# A nanobody loop against cold shock protein CspA

The target, cold shock-like protein CspA: MTTGIVKWFNAEKGYGFILPDDGGKELFAHYSEIRSDGYKSLQQNQRVSFEVGQGPKGPSAKQIMILG

The starting nanobody: QVQLVESGGGSVQAGGSLRLSCAASGNISSIAAVGWFRQAPGKEREGVAALATKSGSTYYADSVKGRFTVSLDNAKNTVYLQMNSLKPEDTALYYCAAAPVVYSGGFFFEEVYDYWGQGTQVTVSA

Predicted starting complex, target first:
Amino acid sequence: MTTGIVKWFNAEKGYGFILPDDGGKELFAHYSEIRSDGYKSLQQNQRVSFEVGQGPKGPSAKQIMILG
Amino acid sequence: QVQLVESGGGSVQAGGSLRLSCAASGNISSIAAVGWFRQAPGKEREGVAALATKSGSTYYADSVKGRFTVSLDNAKNTVYLQMNSLKPEDTALYYCAAAPVVYSGGFFFEEVYDYWGQGTQVTVSA
Repeated sequence: MTTGIVKWFNAEKGYGFILPDDGGKELFAHYSEIRSDGYKSLQQNQRVSFEVGQGPKGPSAKQIMILG
Repeated sequence: QVQLVESGGGSVQAGGSLRLSCAASGNISSIAAVGWFRQAPGKEREGVAALATKSGSTYYADSVKGRFTVSLDNAKNTVYLQMNSLKPEDTALYYCAAAPVVYSGGFFFEEVYDYWGQGTQVTVSA
């Protein structure tokens, strides 16, 4: 489990990018990975936790939870 | 608005070469990356190669590394995909796509590509 900050999220398109705290590559964040009741969106500079997914499209954030 | 037109597809025997072209027109100053994607019958579309237009950095799917080369001709506003040592599994409809931004961690997420060409067919026979 890793933490980071939301760089940007477009609620209309349902995706954005996360800057991991460890300084790694930006992670693609799809709304379907957001784990919250009734809230499937993120805001710029929001702190999040996630699992890093590796795949042929690029690194992504999975199981995204908004932190406090 | 950006329009993308692919060309250069065709049929070739295994081991052969083809060069695809992607000609861009319209508001091309808004394009930060160009990607090539392909879709074989019955399969999901997958990323093949991408190029960041400002830095010239290139990215390739593992299945095509060492065989395909993406390049940009700024004077013609055209991106090329040179495909060498072609295999039957390279048979697919090849799409050119353009994105307004680049991201350090992802080049083949289709969601970031706002503009798509119609596709050009590549068929590689054994």

The site spans the target's strand residues Trp8, Tyr15, Phe17, Phe28, His30 and Ser60, with loops carrying Lys13, Lys25, Glu26 and Pro56 to Pro59. Every replacement below lies in the binder's third complementarity-determining loop, CDR3. Numbering is sequential along each chain, so residues above 100 here are the binder's. All structures, and all verdicts on binding, are computed rather than measured.

## The middle of CDR3 and its neighbours

Suppose we change serine 104 to threonine and glutamate 111 to alanine. Would that upgrade predicted binding?

Prediction: no, a large downgrade. In the starting design, Ser104 hydrogen-bonds to the backbone of target Glu26, and Glu111 lies against Tyr15 and Phe28. The variant has no reliable pose; added branching or lost aromatic contact could be responsible.

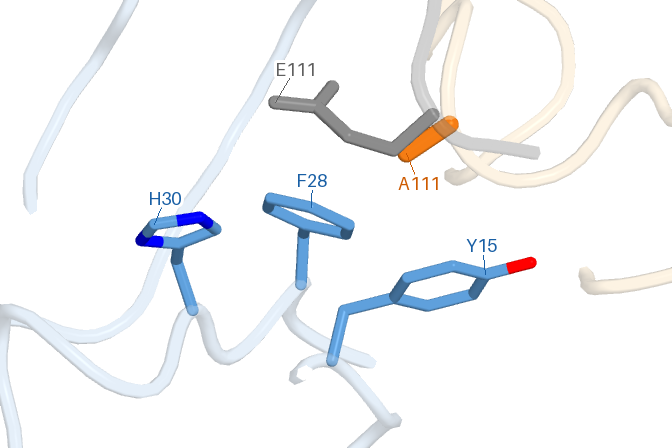
Glutamate 111 to alanine beside Tyr15, Phe28 and His30, with the old side chain gray, the new one orange and target residues blue. These views use one predicted model apiece and draw its polar contacts as dashes; the text counts only contacts that most of the models share.

Would serine 104 to arginine with glycine 105 to aspartate be expected to bind weaker than the current lead, or stronger?

Prediction: weaker, most likely. Opposite charges near target Glu26 and Lys25 look attractive, but no dependable pose emerges. Arginine may be too long to reproduce serine's hydrogen bond.

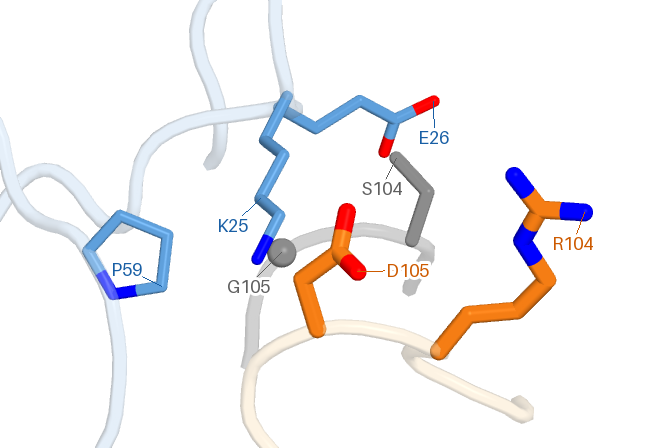
Serine 104 to arginine and glycine 105 to aspartate, near Lys25, Glu26 and Pro59.

True or false: phenylalanine 109 to asparagine with valine 112 to isoleucine would boost predicted affinity.

Prediction: false; it falls sharply. Phe109 rests against target Phe28 and residues 57 to 60, while Val112 meets Tyr15, Phe17 and Phe28. The variant cannot be placed with confidence, perhaps because a small amide poorly replaces a broad nonpolar ring.

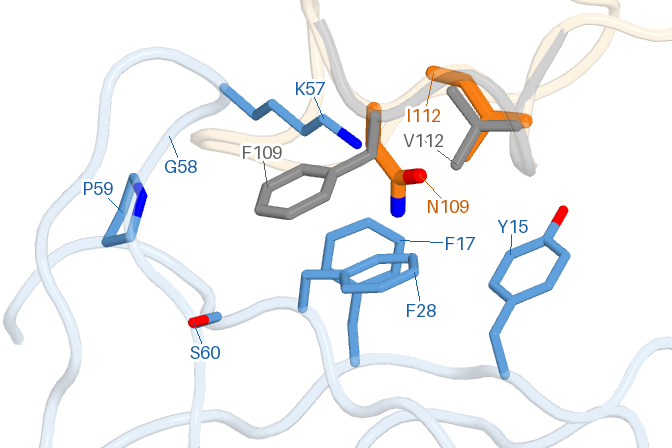
Phenylalanine 109 to asparagine and valine 112 to isoleucine, laid onto the earlier pose near Tyr15, Phe17 and Phe28.

Is the variant with tyrosine 103 to phenylalanine and glycine 105 to alanine predicted to be the better binder?

Prediction: yes, better, and both replacements enter the current lead. Phe103 keeps tyrosine's contact with target Phe17. Where glycine only grazed the target, alanine's methyl rests on Lys25 and Pro59, plausibly filling a small gap. Val101 now reaches Trp8, and Ser104 exchanges its old bond for two to Glu26, from its backbone and side chain, although Phe109 loses Pro59. This step cannot divide the credit between the replacements.

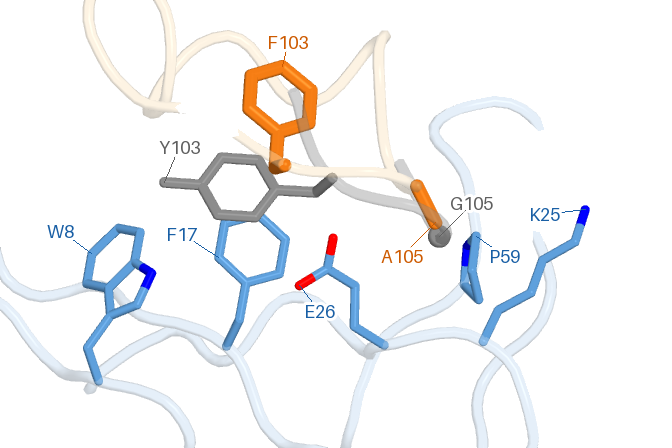
Tyrosine 103 to phenylalanine and glycine 105 to alanine, with Trp8, Phe17, Lys25 and Pro59.

## Along the target's Lys57 loop

Suppose we swap alanine 105 to asparagine and phenylalanine 109 to leucine. Would modelled binding improve?

Prediction: no, it worsens greatly. With no trustworthy pose, we can only infer that asparagine suits alanine's niche poorly, or that leucine, though hydrophobic, cannot span Phe28 and the Lys57 loop as a flat ring does.

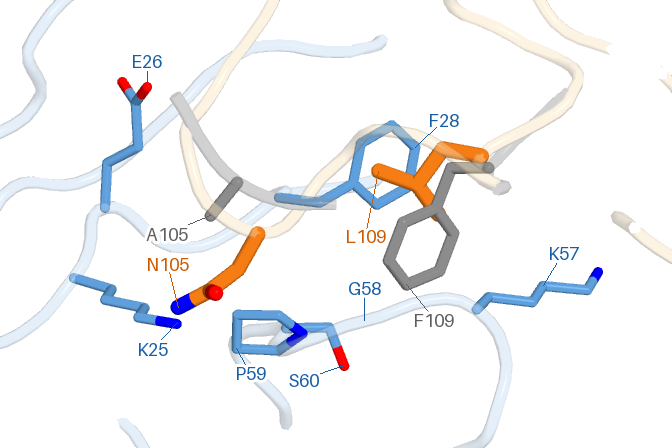
Alanine 105 to asparagine and phenylalanine 109 to leucine, laid onto the earlier pose near Lys25, Phe28 and Pro59.

Would alanine 105 to tryptophan with phenylalanine 109 to tyrosine give weaker or stronger predicted binding?

Prediction: much weaker, most likely. Trp105 still touches target Lys25 and Pro59, and Tyr109 trades its Ser60 contact for a hydrogen bond to the Gly58 backbone. However, Ser104 loses both bonds to Glu26, and Phe108 loses its backbone bond to Lys57. The extra bulk may displace the binder's loop.

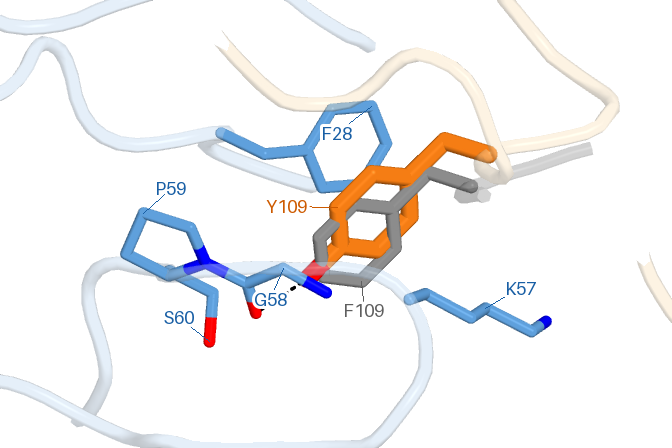
Phenylalanine 109 to tyrosine, with Phe28 and Lys57 through Ser60.

True or false: phenylalanine 108 to tyrosine with glutamate 111 to alanine would raise computed affinity.

Prediction: false; it drops steeply, leaving no credible pose. In the current lead, Phe108 lies along target Lys57, and Glu111 covers Tyr15, Phe28 and His30. Ala111 has now appeared in two large losses, suggesting that it is too short, though it is never tested alone.

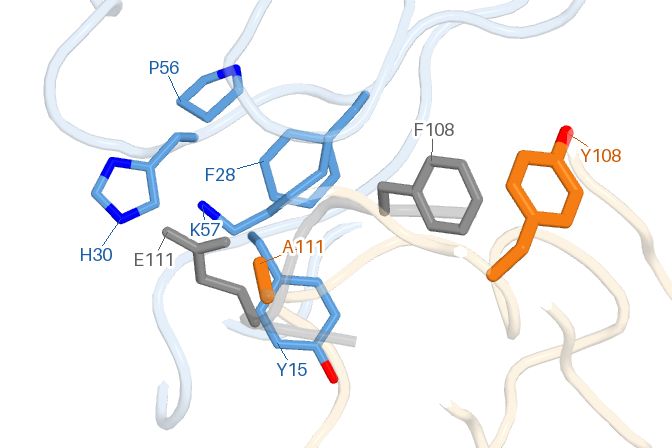
Phenylalanine 108 to tyrosine and glutamate 111 to alanine, near Tyr15, Phe28, His30 and Lys57.

Is phenylalanine 103 to leucine with glutamate 111 to aspartate predicted to bind better?

Prediction: no, comparably, so the current lead stays. Leu103 still meets target Phe17, and the shorter Asp111 keeps Tyr15 and Phe28 but misses His30. Ser104's backbone bond and Ala105's Lys25 contact also disappear. Preserving a hydrophobe at 103 and an acid at 111 may be enough to hold level.

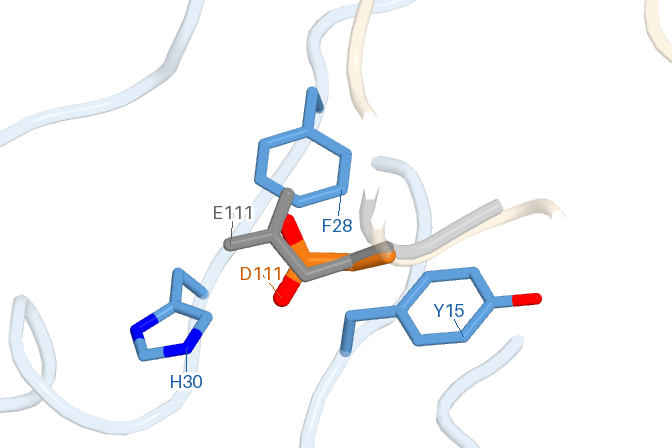
Glutamate 111 to aspartate beside Tyr15, Phe28 and His30.

Suppose we try serine 104 to glycine and phenylalanine 109 to tyrosine. Is that a predicted upgrade?

Prediction: no, a severe downgrade. Tyr109 keeps the ring's contacts and adds hydrogen bonds to target Ser60 and the Gly58 backbone, while Gly104 retains only the backbone bond to Glu26. New bonds guarantee nothing: burying a hydroxyl costs it its water, and glycine may loosen the loop.

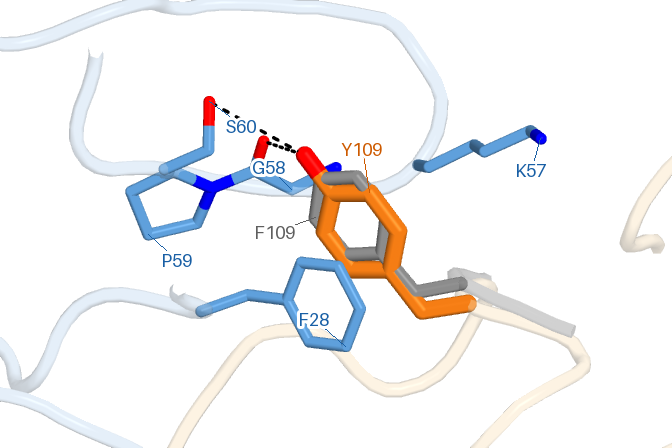
Phenylalanine 109 to tyrosine among Phe28, Lys57, Gly58, Pro59 and Ser60.

## The aromatic face and its borders

Should phenylalanine 103 to tyrosine with valine 112 to alanine make modelled binding weaker or stronger?

Prediction: far weaker, with no convincing pose. Tyr103 sat on target Phe17 in the starting design, so suspicion falls more on Ala112, which probably cannot fill valine's place among Tyr15, Phe17 and Phe28.

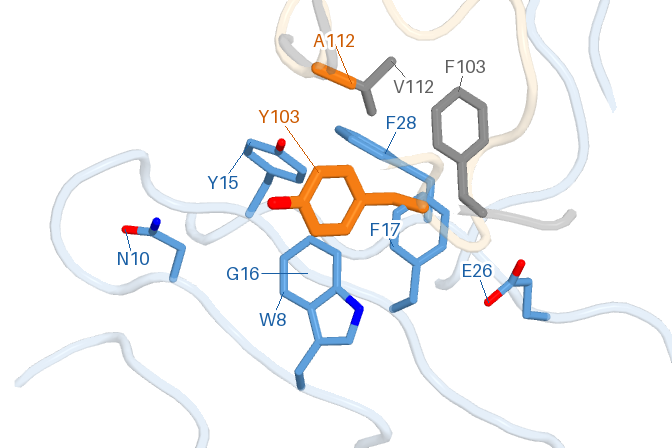
Phenylalanine 103 to tyrosine and valine 112 to alanine, laid onto the earlier pose near Tyr15, Phe17 and Phe28.

True or false: phenylalanine 108 to glycine with valine 112 to phenylalanine would increase predicted affinity.

Prediction: false; it decreases greatly, and the pose becomes uncertain. Glycine removes the ring lying along target Lys57, while a new ring at 112 may crowd the three aromatics that valine fits between.

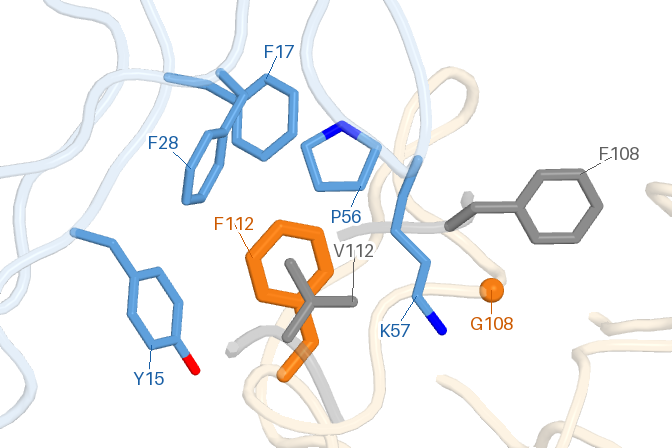
Phenylalanine 108 to glycine and valine 112 to phenylalanine, near Tyr15, Phe17, Phe28 and Lys57.

Is phenylalanine 109 to aspartate with glutamate 111 to glycine predicted to make the better binder?

Prediction: no, a far worse one, without a reliable placement. Both original side chains touch target Phe28. Together the replacements would strip much of its cover and put a charge against a nonpolar surface.

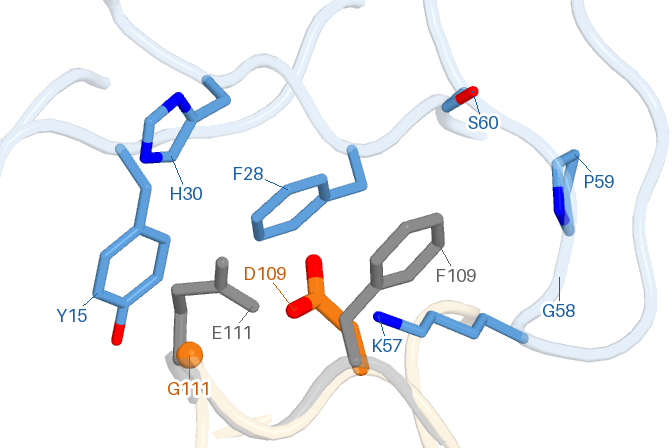
Phenylalanine 109 to aspartate and glutamate 111 to glycine, laid onto the earlier pose around Tyr15, Phe28 and Lys57.

Suppose we substitute phenylalanine 108 to isoleucine and aspartate 114 to glutamate. Would expected binding improve?

Prediction: no, it deteriorates badly, and no pose is secure. Asp114 forms a salt bridge with target Lys13. Glutamate keeps the charge but changes its reach, while branched isoleucine may disturb the backbone pairing with Lys57.

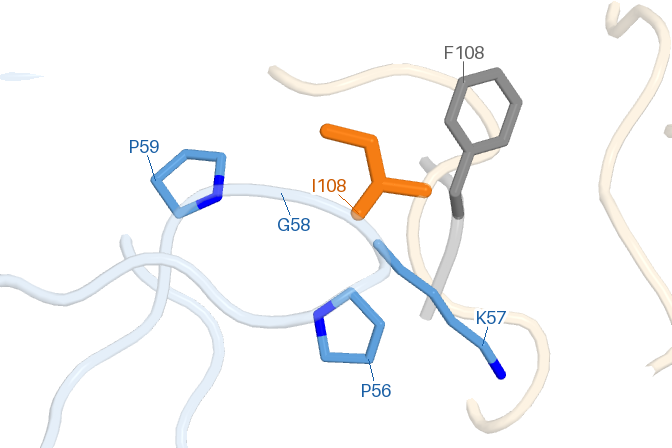
Phenylalanine 108 to isoleucine beside Pro56 through Pro59.

Would phenylalanine 103 to valine with phenylalanine 108 to valine be predicted to bind weaker or stronger?

Prediction: much weaker, most likely. The rings lay on target Phe17 and Lys57, and the variant finds no clear pose. Valine may reach too little of either, so hydrophobicity alone seems insufficient.

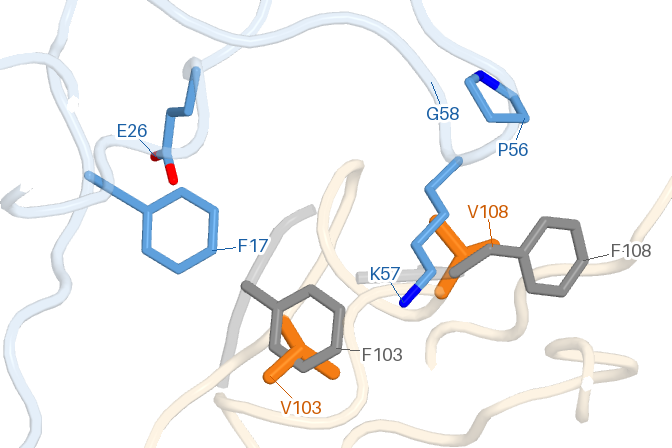
Phenylalanines 103 and 108 to valine, near Phe17, Glu26 and Lys57.

True or false: valine 101 to isoleucine with phenylalanine 109 to aspartate would lift modelled affinity.

Prediction: false; it plunges, and the placement is unreliable. Isoleucine adds only one carbon beside target Trp8. Asp109, present in an earlier large loss, is the likelier cause, since it replaces the ring on Phe28 with a charge.

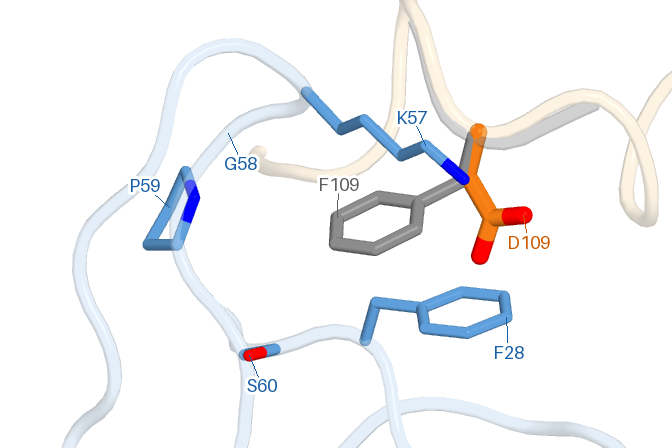
Phenylalanine 109 to aspartate, laid onto the earlier pose beside Phe28 and Lys57 through Ser60.

## Around Trp8 and the rim of the site

Is phenylalanine 103 to arginine with glutamate 111 to leucine predicted to be an improvement?

Prediction: no, far worse. Leu111 keeps glutamate's neighbours, but the pose shifts. Arg103 leaves target Phe17 for Trp8 and a backbone hydrogen bond with Lys7. Ser104 moves toward Trp8 and Phe17, losing its backbone bond to Glu26, while Val101 loses Trp8 and Ala105 loses Lys25. Arginine's charge may pull the loop out of register.

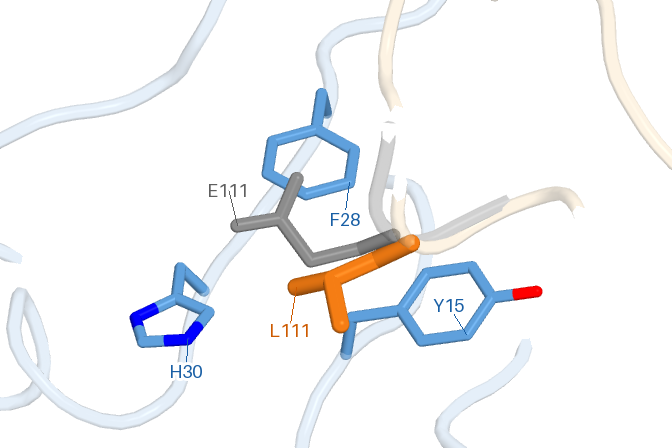
Glutamate 111 to leucine beside Tyr15, Phe28 and His30.

Suppose we introduce phenylalanine 109 to methionine and aspartate 114 to asparagine. Is computed binding upgraded?

Prediction: no, heavily downgraded, with no dependable pose. Flexible methionine lacks the flat face that met target Phe28, and neutral asparagine cannot form the salt bridge to Lys13. Either could matter.

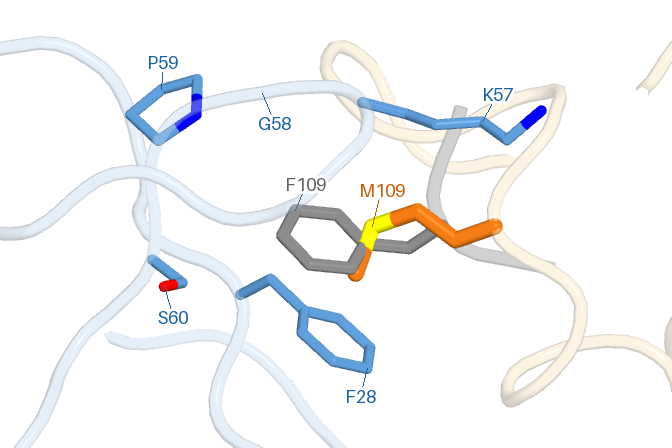
Phenylalanine 109 to methionine near Phe28 and Lys57 through Ser60.

Would phenylalanine 103 to tyrosine with alanine 105 to aspartate weaken or strengthen predicted binding?

Prediction: weaken it greatly. Tyr103 keeps target Phe17 and adds packing and a hydrogen bond with Trp8. Asp105 swaps alanine's packing for a salt bridge to Lys25, and Phe109 regains Pro59. Yet Val101 loses Trp8 and Ser104 loses both Glu26 bonds, which the new polar contacts apparently cannot repay.

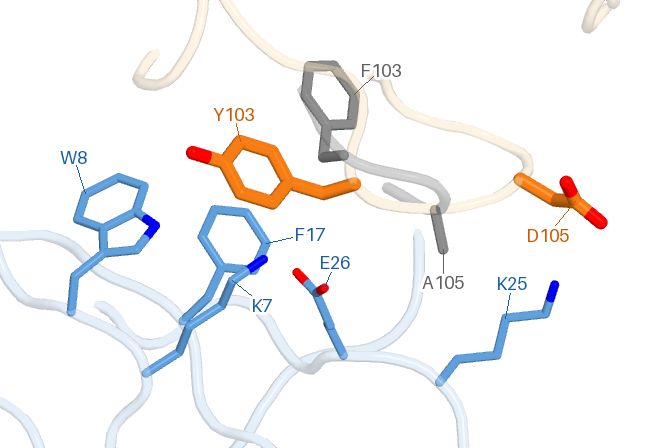
Phenylalanine 103 to tyrosine and alanine 105 to aspartate near Trp8, Phe17 and Lys25, with the old binder laid onto the new pose.

True or false: valine 101 to proline with phenylalanine 107 to tryptophan would boost predicted affinity.

Prediction: true, it rises, and both replacements are kept. Pro101 rests on target Trp8 as valine did, and Trp107, like phenylalanine, only brushes Lys57. The contacts do not explain the gain. Proline might stiffen the loop, but neither replacement is tested alone.

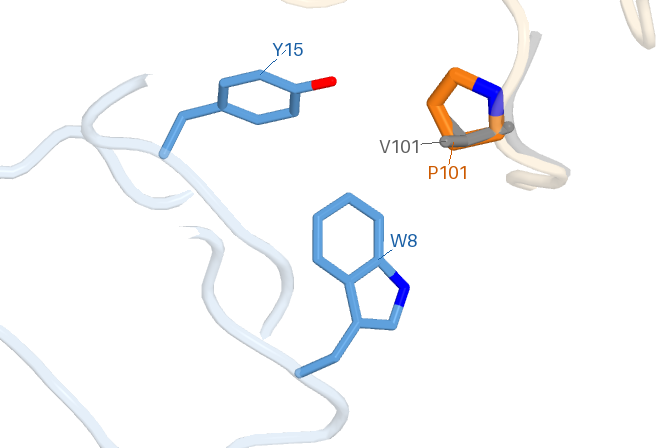
Valine 101 to proline beside Trp8 and Tyr15.

## What CspA asks of a binder

The best design overall carries Pro101, Phe103, Ala105 and Trp107: QVQLVESGGGSVQAGGSLRLSCAASGNISSIAAVGWFRQAPGKEREGVAALATKSGSTYYADSVKGRFTVSLDNAKNTVYLQMNSLKPEDTALYYCAAAPPVFSAGWFFEEVYDYWGQGTQVTVSA

It is predicted to bind far better than the starting design, with moderate confidence in the modelled interface.

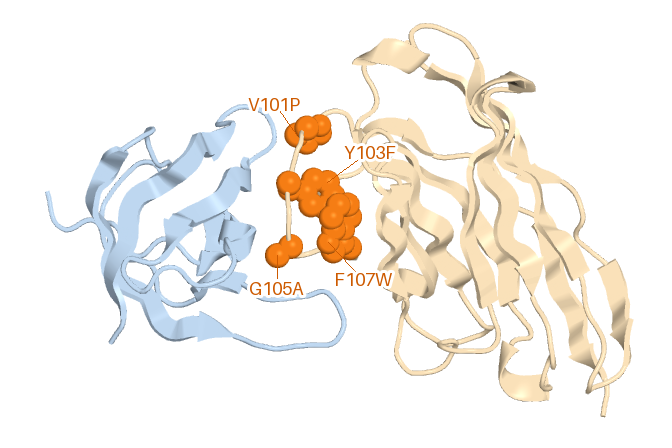
The whole final complex, with the target pale blue, the binder pale orange and side chains that differ from the start as orange spheres.

Because replacements come in pairs, preferences at single positions remain inferences. The predictions favor nonpolar cover for the target's aromatic face: proline at 101 on Trp8, phenylalanine or perhaps leucine at 103 on Phe17, valine at 112 among Tyr15, Phe17 and Phe28, and phenylalanine at 109 between Phe28 and the Lys57 loop. An acid at 111 completes that cover.

Around the rim, they favor Ser104 bonded to Glu26, a small alanine at 105 against Lys25 and Pro59, Phe108 paired backbone to backbone with Lys57, and Asp114 bridging to Lys13. They weigh against replacing Phe108 or Phe109, resizing Val112, trimming 111 to alanine or glycine, putting bulk or charge at 105, and gaining new polar contacts at the expense of the hydrogen bonds to Glu26.